# Designing a minibinder against a DUF7662 domain

The starting design is an 83-residue minibinder that lays two helices against a DUF7662 domain-containing protein from Alphaproteobacteria.

Target sequence: MSKYDPLSGHLRRQRDDELELTFAEIERILGAMLPKSAARQPWWANTTDPHTSQVQRKAWRDAGYDAFLLTGKDRVRLKKVR

Starting design: SSGLSKEERKKKIKELLSDMQDLEDSFKEYRKNMIKIYKKAKKKGESLDSPEFRKEVKKAHLNFIEIVFINLADIKDVIKELA

Structure prediction before any mutation:
């Protein structure tokens, strides 16, 4: 069980093509804190690299979403990309 | 600077554990990626000295090293505040 699996599970249960989550909501879903790096854009970058070790990126990508940090607002917009 | 309250220390310990989880999960994923790269090359009959195999290994290795540096910097900062 990986730290970000609960986020992937949450997103798979969503019906909406677009949603927003605050950092607090994400931490509640994870049961764990986000790292300091999550406050910066590169941590949320969407990648097509099948061999990335960035496990958070795989969590939302495997659920069919891209993530977009709302800089300075501690919020993330998630858009379905299938 | 000033000492941490009990609640501040508890939060910093949670941050430390969370950063360690990220690093551990990334290492597990790196191992899986290396196995996939190896199996792909074996299935294709590629030499492990081939430029393509070496390029894939190097890319995966550098990706993980970057994650390690970022996570260790965060962990070091949290430890400094707890000490």

Helix 1 runs from target Met33, past Lys3 and Tyr4, to the His51–Gln54 loop and nearby Val55 and Lys58. Helix 2 meets the same loop and reaches target Ser37. All structures and outcomes here come from computation, not from experiment. Each step is compared with the baseline, the best design up to that point.

## 1. S26L/N33H

S26L/N33H — predicted call: worse. On helix 1, Ser26 hydrogen-bonds to the backbone of target Ser53, and Asn33 to that of target His51 and Thr52. Leucine cannot make such a bond and only grazes target Val55, while histidine keeps just the packing against His51. Binder Glu29 also loses its salt bridge to target Lys58. Either substitution could be responsible.

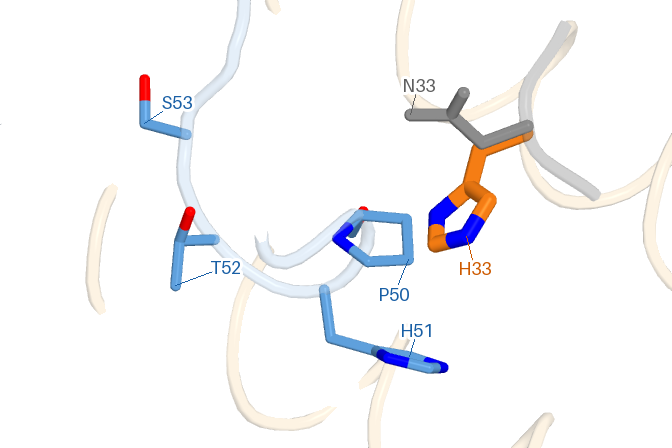
N33H near target His51, Thr52 and Ser53, with the old side chain in gray, the new one in orange and target residues in blue. Here and below, any dashes link polar atoms that lie close in one sampled model; the text follows the consensus of the predictions, so the two can differ.

## 2. S18D

The short version for S18D: much worse predicted binding. Ser18, on helix 1, hydrogen-bonds to target Lys3 and the backbone of target Met33. Aspartate might seem a natural partner for lysine, but this variant yields no reliable model of the complex, so the cause stays open.

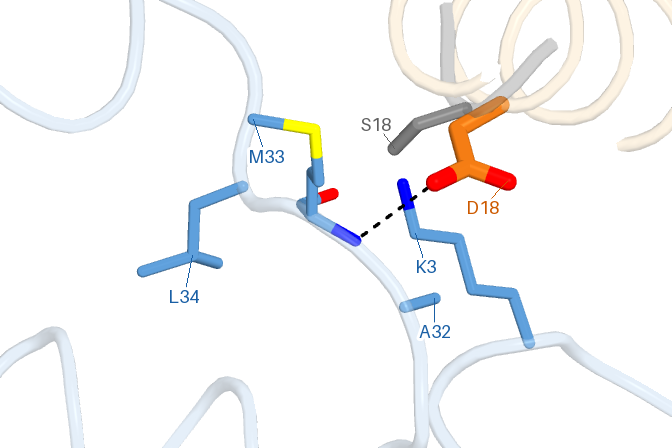
S18D with target Lys3, Ala32, Met33 and Leu34.

## 3. E29D

Under E29D, predicted affinity falls sharply. Glu29, on helix 1, lies against target Ser53, Val55 and Lys58 and pairs with the lysine's charge. The variant cannot be placed on the target with confidence. Aspartate keeps the charge but is one methylene shorter, so reach may matter here.

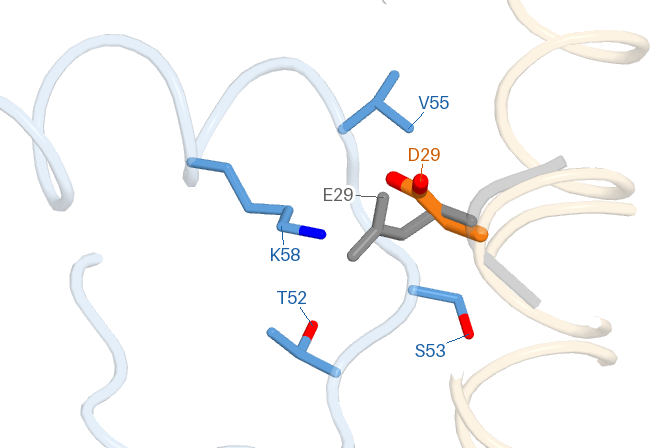
E29D with target Ser53, Val55 and Lys58.

## 4. K11R/E29Q

If K11R/E29Q is tested, it is expected to come out ahead of the baseline. Gln29 gives up the salt bridge but still rests on target Ser53, Val55 and Lys58, suggesting that length counts for more than charge. Arg11, early in helix 1, touches target Met33 less than lysine does. Elsewhere, binder Asp19, Asn63 and Phe64 settle against target Pro35, Thr52 and Ser53, respectively. The substitutions cannot be credited separately, and both enter the baseline.

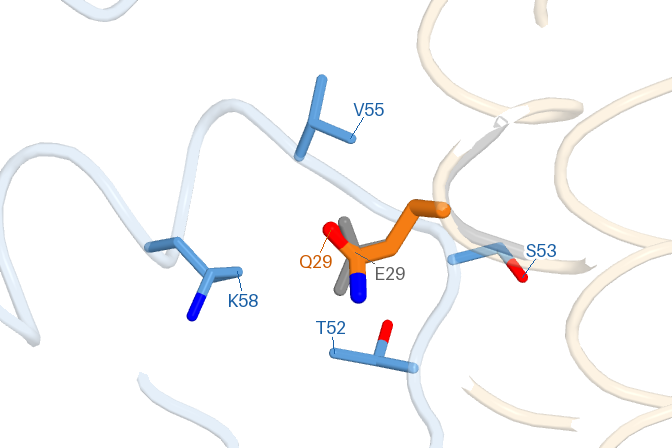
E29Q with target Ser53, Val55 and Lys58.

## 5. I67N

I67N — predicted call: better. Ile67, on helix 2, presses a hydrocarbon side chain against polar target Ser53 and Gln54. Asparagine keeps the Gln54 contact and adds a hydrogen bond to the Ser53 backbone, plausibly a better match for an exposed loop. Binder Asp77 also replaces Glu81 as the salt-bridge partner of target Lys36. I67N is carried forward.

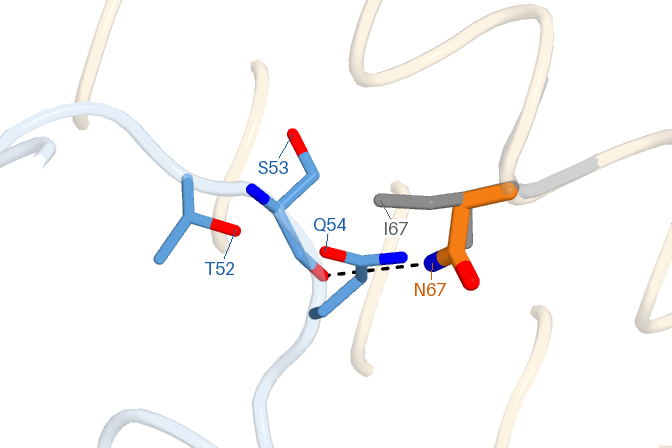
I67N with target Thr52, Ser53 and Gln54.

## 6. E56N/D74Y

The short version for E56N/D74Y: binding is predicted to be far weaker. On helix 2, Glu56 hydrogen-bonds to target His51, while Asp74 nestles against target Pro35–Ser37 and bonds to the serine's side chain and backbone. No dependable complex emerges for the variant. Tyrosine may be too bulky for that niche, though E56N could contribute.

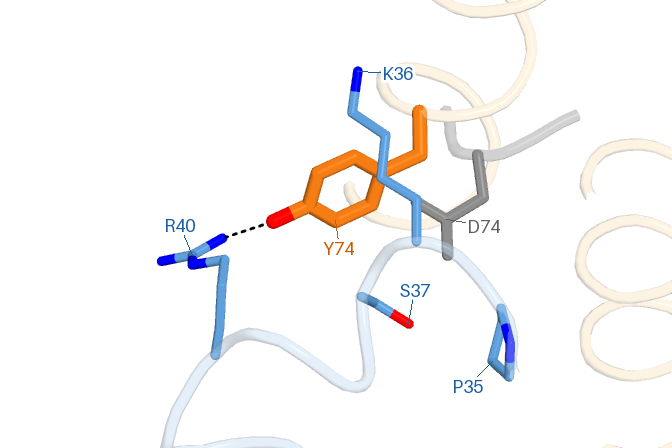
D74Y with target Pro35, Lys36, Ser37 and Arg40.

## 7. I37T/N67Y

Under I37T/N67Y, modelled affinity moves downward. The smaller Thr37, on helix 1, nearly loses isoleucine's contact with target His51. Tyr67 hydrogen-bonds to target Gln54 and Arg57 but gives up asparagine's bond to the Ser53 backbone. The new bonds apparently do not make up for the combined losses.

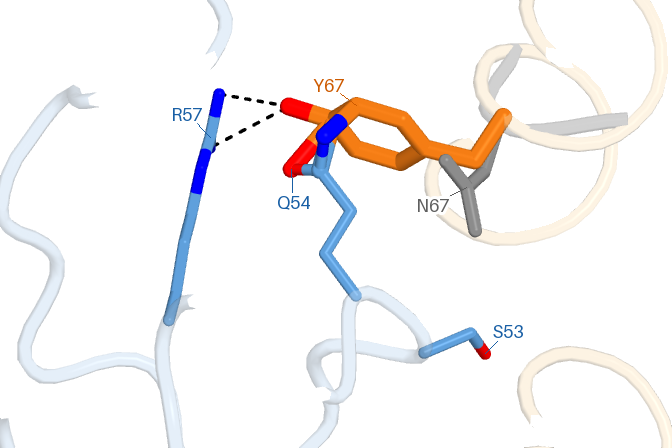
N67Y with target Ser53, Gln54 and Arg57.

## 8. N63D

If N63D is tested, it is predicted to finish roughly level with the baseline. Like asparagine, Asp63 on helix 2 contacts target Thr52 and bonds to the Ser53 backbone. It adds hydrogen bonds to Thr52 and Gln54 but puts a negative charge near target Asp49, and these effects may cancel. Asn63 stays.

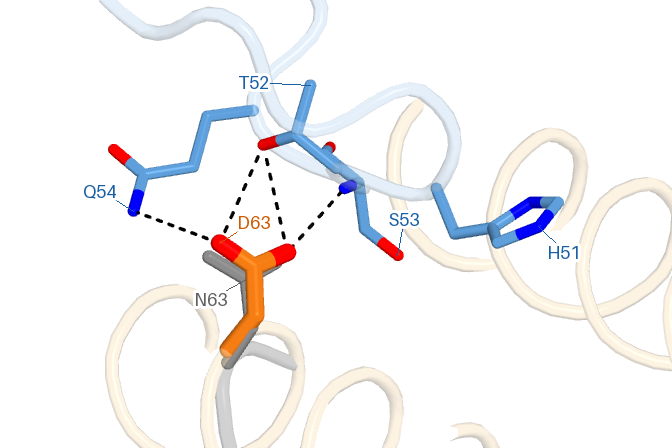
N63D with target Thr52, Ser53 and Gln54.

## 9. S26A/Q29E/N63D

S26A/Q29E/N63D — predicted call: no real difference. Ala26 loses the bond to the backbone of target Ser53, and Glu29 restores the salt bridge to target Lys58. Asp63 again gains hydrogen bonds to the loop while sitting near target Asp49. Regaining the salt bridge brings no net benefit in this combination, and the baseline stands.

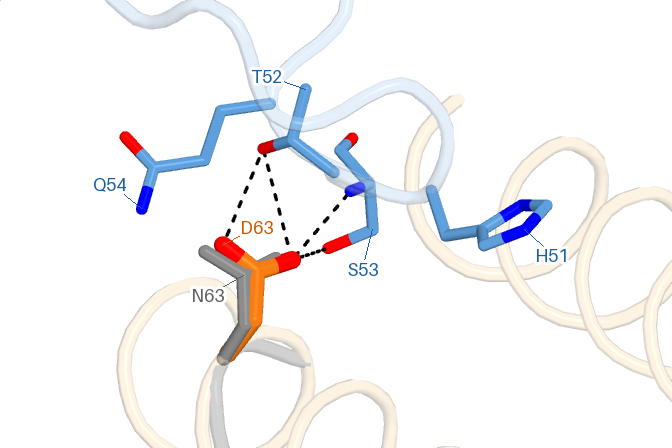
N63D with target His51, Thr52, Ser53 and Gln54.

## 10. V78I

The short version for V78I: binding is expected to be much poorer. Neither residue at this helix 2 position makes lasting contact with the target, so direct contacts do not explain the drop. Binder Asp25 slips off target Ser2 and Val55, and Gln29 off Lys58, hinting that the extra bulk shifts how the helices sit.

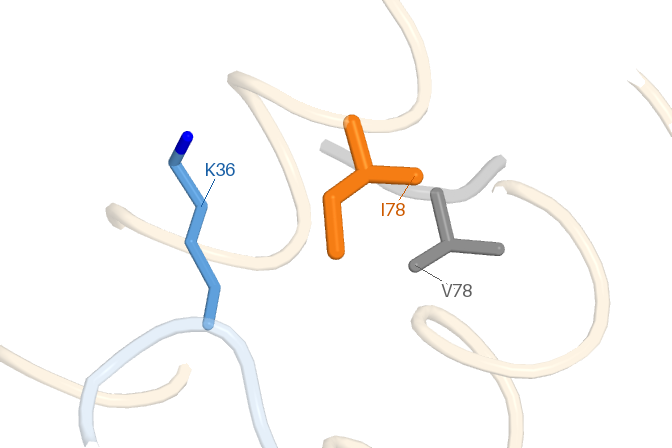
V78I with target Lys36.

## 11. K14Y/S18E/K59N

Under K14Y/S18E/K59N, predicted affinity drops steeply. On helix 1, Tyr14 loses lysine's contact with target Met33, while Glu18 trades serine's hydrogen bonds to target Lys3 for a salt bridge. Position 59, on helix 2, only brushes target Asp49 either way. Binder Asp19, Gln21 and Asp25 also lose packing, so the new charge pair may come at the expense of helix 1's overall fit.

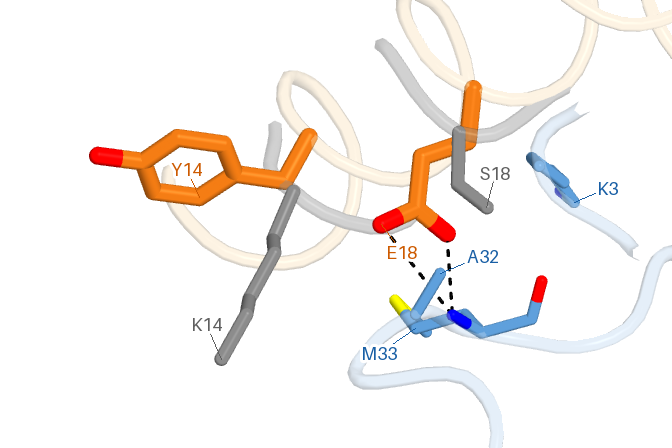
S18E and K14Y with target Lys3, Ala32 and Met33.

## 12. S18W

If S18W is tested, it is expected to fall behind the baseline. Tryptophan spreads over target Lys3, Ala32 and Met33 but loses serine's side-chain hydrogen bonds to Lys3 and the Met33 backbone. Binder Gln21 and Asp25 also lose contacts at the target's N-terminus. The ring probably crowds a site suited to something small and polar.

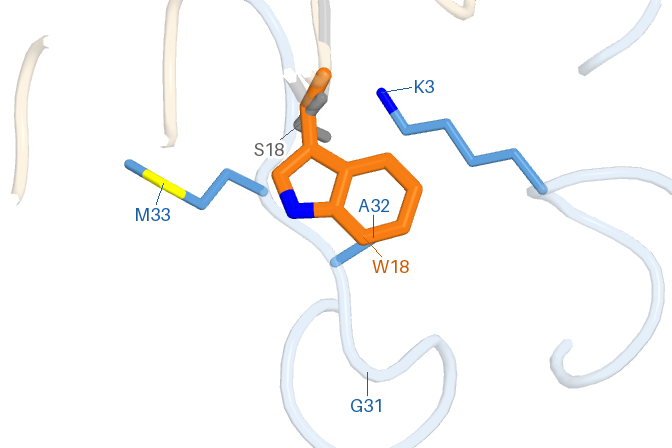
S18W with target Lys3, Ala32 and Met33.

## 13. E15Q/E24K/I70E

E15Q/E24K/I70E — predicted call: better. Gln15, on helix 1, still lies on target Met33 and adds a hydrogen bond to the Leu34 backbone; unlike glutamate, its amide can donate as well as accept. Glu70, on helix 2, rests against target Ser37, which isoleucine hardly reaches. Position 24 stays clear of the target, and binder Ser26 loses its bond to Ser53. The gain belongs to the set, and all three join the baseline.

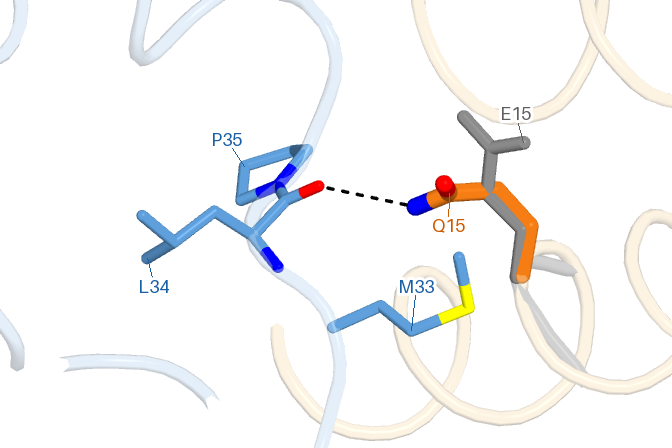
E15Q with target Met33, Leu34 and Pro35.

## 14. S26A

The short version for S26A: no real change in predicted binding. In this baseline, Ser26 only skims target Ser53 and Val55, so removing its hydroxyl probably costs little. Alanine likewise makes only faint contact with Ser53, and the substitution is not kept.

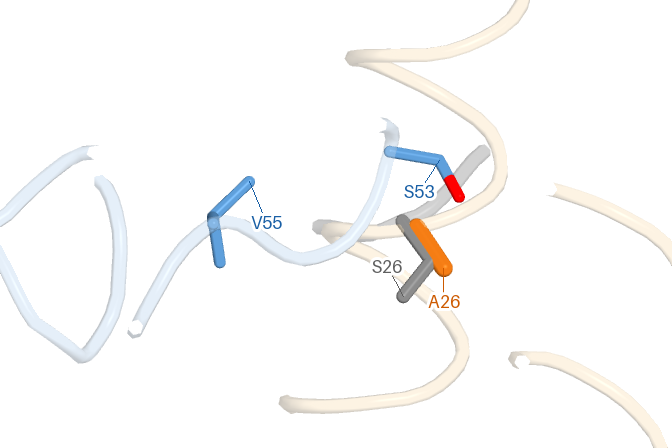
S26A with target Ser53 and Val55.

## 15. D19E/Y30H/N33S

Under D19E/Y30H/N33S, computed affinity declines. On helix 1, Glu19 stays on target Pro35 and gains a bond to the Lys36 backbone, while His30 loses tyrosine's faint contact with target Ser53. The shorter Ser33 bonds to the backbone of target His51 but no longer to Thr52. As in step 1, replacing Asn33 accompanies a loss, although binder Asp77 also loses its salt bridge to Lys36 here.

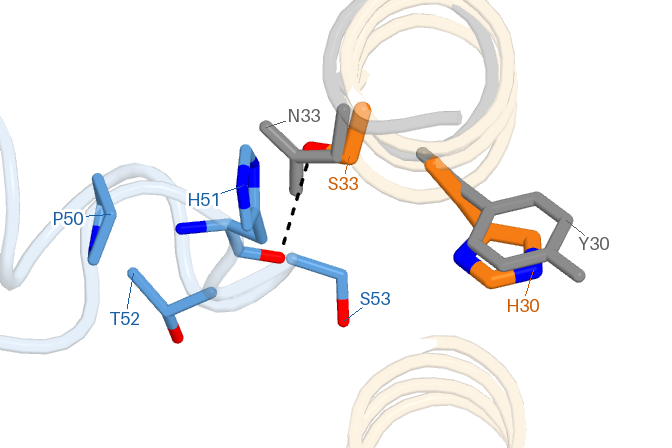
N33S and Y30H with target His51, Thr52 and Ser53.

## 16. A60T/N63D

If A60T/N63D is tested, it is expected to roughly match the baseline. Position 60, on helix 2, scarcely reaches target His51 with either side chain. Asp63 exchanges a hydrogen bond to target Gln54 for bonds to Thr52 and Ser53, again close to the like charge of Asp49. Neither substitution is retained.

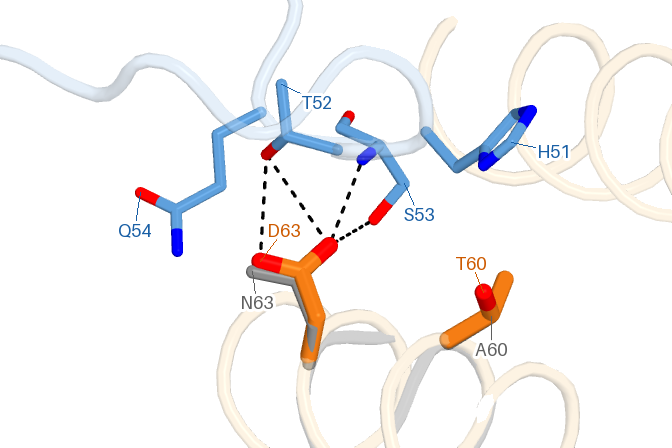
A60T and N63D with target His51, Thr52, Ser53 and Gln54.

## 17. S18D/I37V

S18D/I37V — predicted call: about the same. Asp18 loses the side-chain bond to target Lys3 but keeps the one to the Met33 backbone and contacts Ala32. Val37 draws back from target His51. The contrast with step 2 suggests that tolerance for aspartate depends on the surrounding sequence, though the contacts do not show why. The baseline is unchanged.

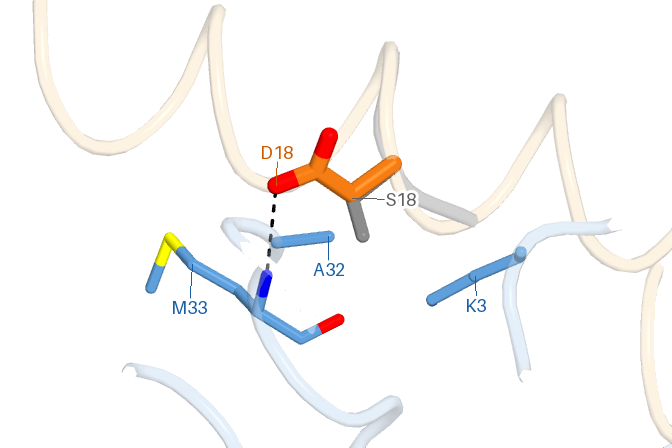
S18D with target Lys3, Ala32 and Met33.

## 18. R11A/Q21E/D74N

The short version for R11A/Q21E/D74N: worse predicted binding. Ala11 is too short to keep arginine's packing on target Met33. Glu21 contacts target Lys3 as glutamine does, without forming a salt bridge. Asn74 keeps the hydrogen bonds to target Ser37 but fits less closely. Binder Asn33 also lets go of target His51, so the cost may be spread along the interface.

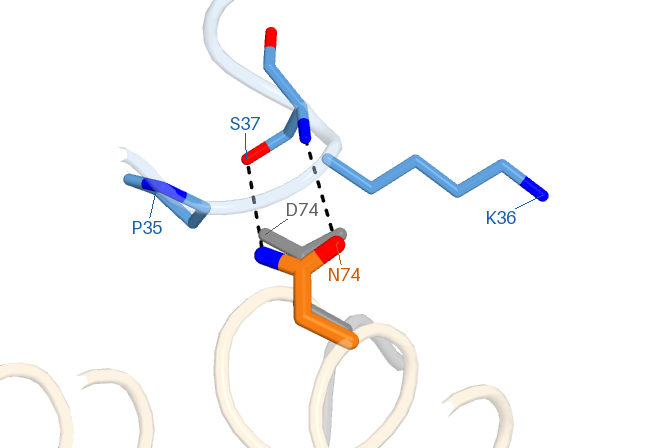
D74N with target Pro35, Lys36 and Ser37.

## 19. E56D/N63D

Under E56D/N63D, predicted affinity hardly moves. Glu56 is by now only in marginal contact with target His51, so shortening it sacrifices little. Asp63 adds a hydrogen bond to target Thr52, perhaps offset once more by repulsion from Asp49. Neither is carried forward.

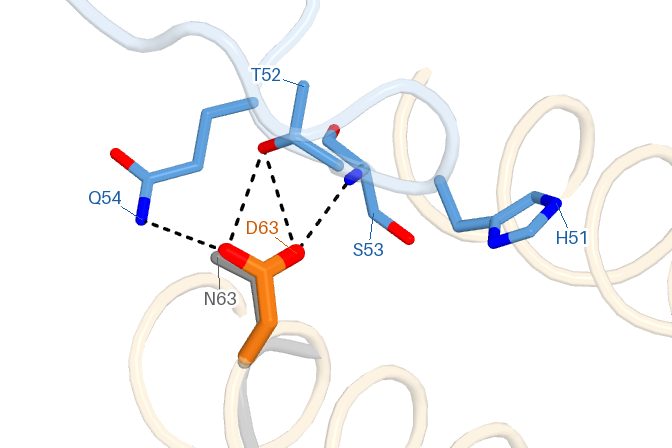
N63D with target Thr52, Ser53 and Gln54.

## The final design and what the target favors

The best design is the baseline from step 13, carrying K11R/E15Q/E24K/E29Q/I67N/I70E. It is predicted to bind far better than the start, with a confidently modelled interface.

Final design: SSGLSKEERKRKIKQLLSDMQDLKDSFKQYRKNMIKIYKKAKKKGESLDSPEFRKEVKKAHLNFIENVFENLADIKDVIKELA

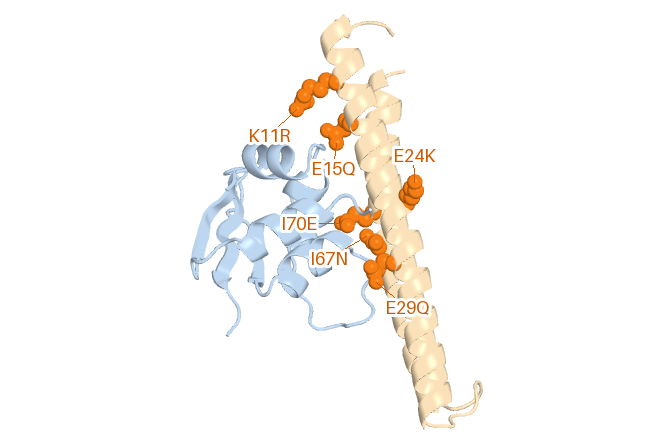
The final complex, with the target in pale blue, the binder in pale orange and side chains that differ from the start as orange spheres.

The predictions favor polar side chains sized to reach the target's exposed backbone. At the His51–Gln54 loop, that means asparagine at binder positions 33 and 67 and asparagine or aspartate at 63, with I67N the one gain traced to a single substitution. Position 29 suits glutamine or glutamate, long enough to lie across target Ser53 and Val55, while position 26 accepts serine or alanine.

Around target Met33, the favored arrangement has long side chains at binder positions 11, 14 and 15 and a small hydrogen-bonding serine at 18. Binder Asp22 and Asp25 hold the target's N-terminal residues, though neither is varied here. Binder Glu70, Asp74 and Asp77 provide an acidic face for target Pro35–Ser37.

The predictions argue against tryptophan at 18, aspartate at 29 and isoleucine at 78, even though that last position lies off the interface. Tyrosine at 14, 67 or 74 appears only in losing combinations, and acidic residues at 18 are risky. An added salt bridge or hydrogen bond is no guarantee of better predicted binding, particularly when neighboring contacts loosen or a like charge sits nearby.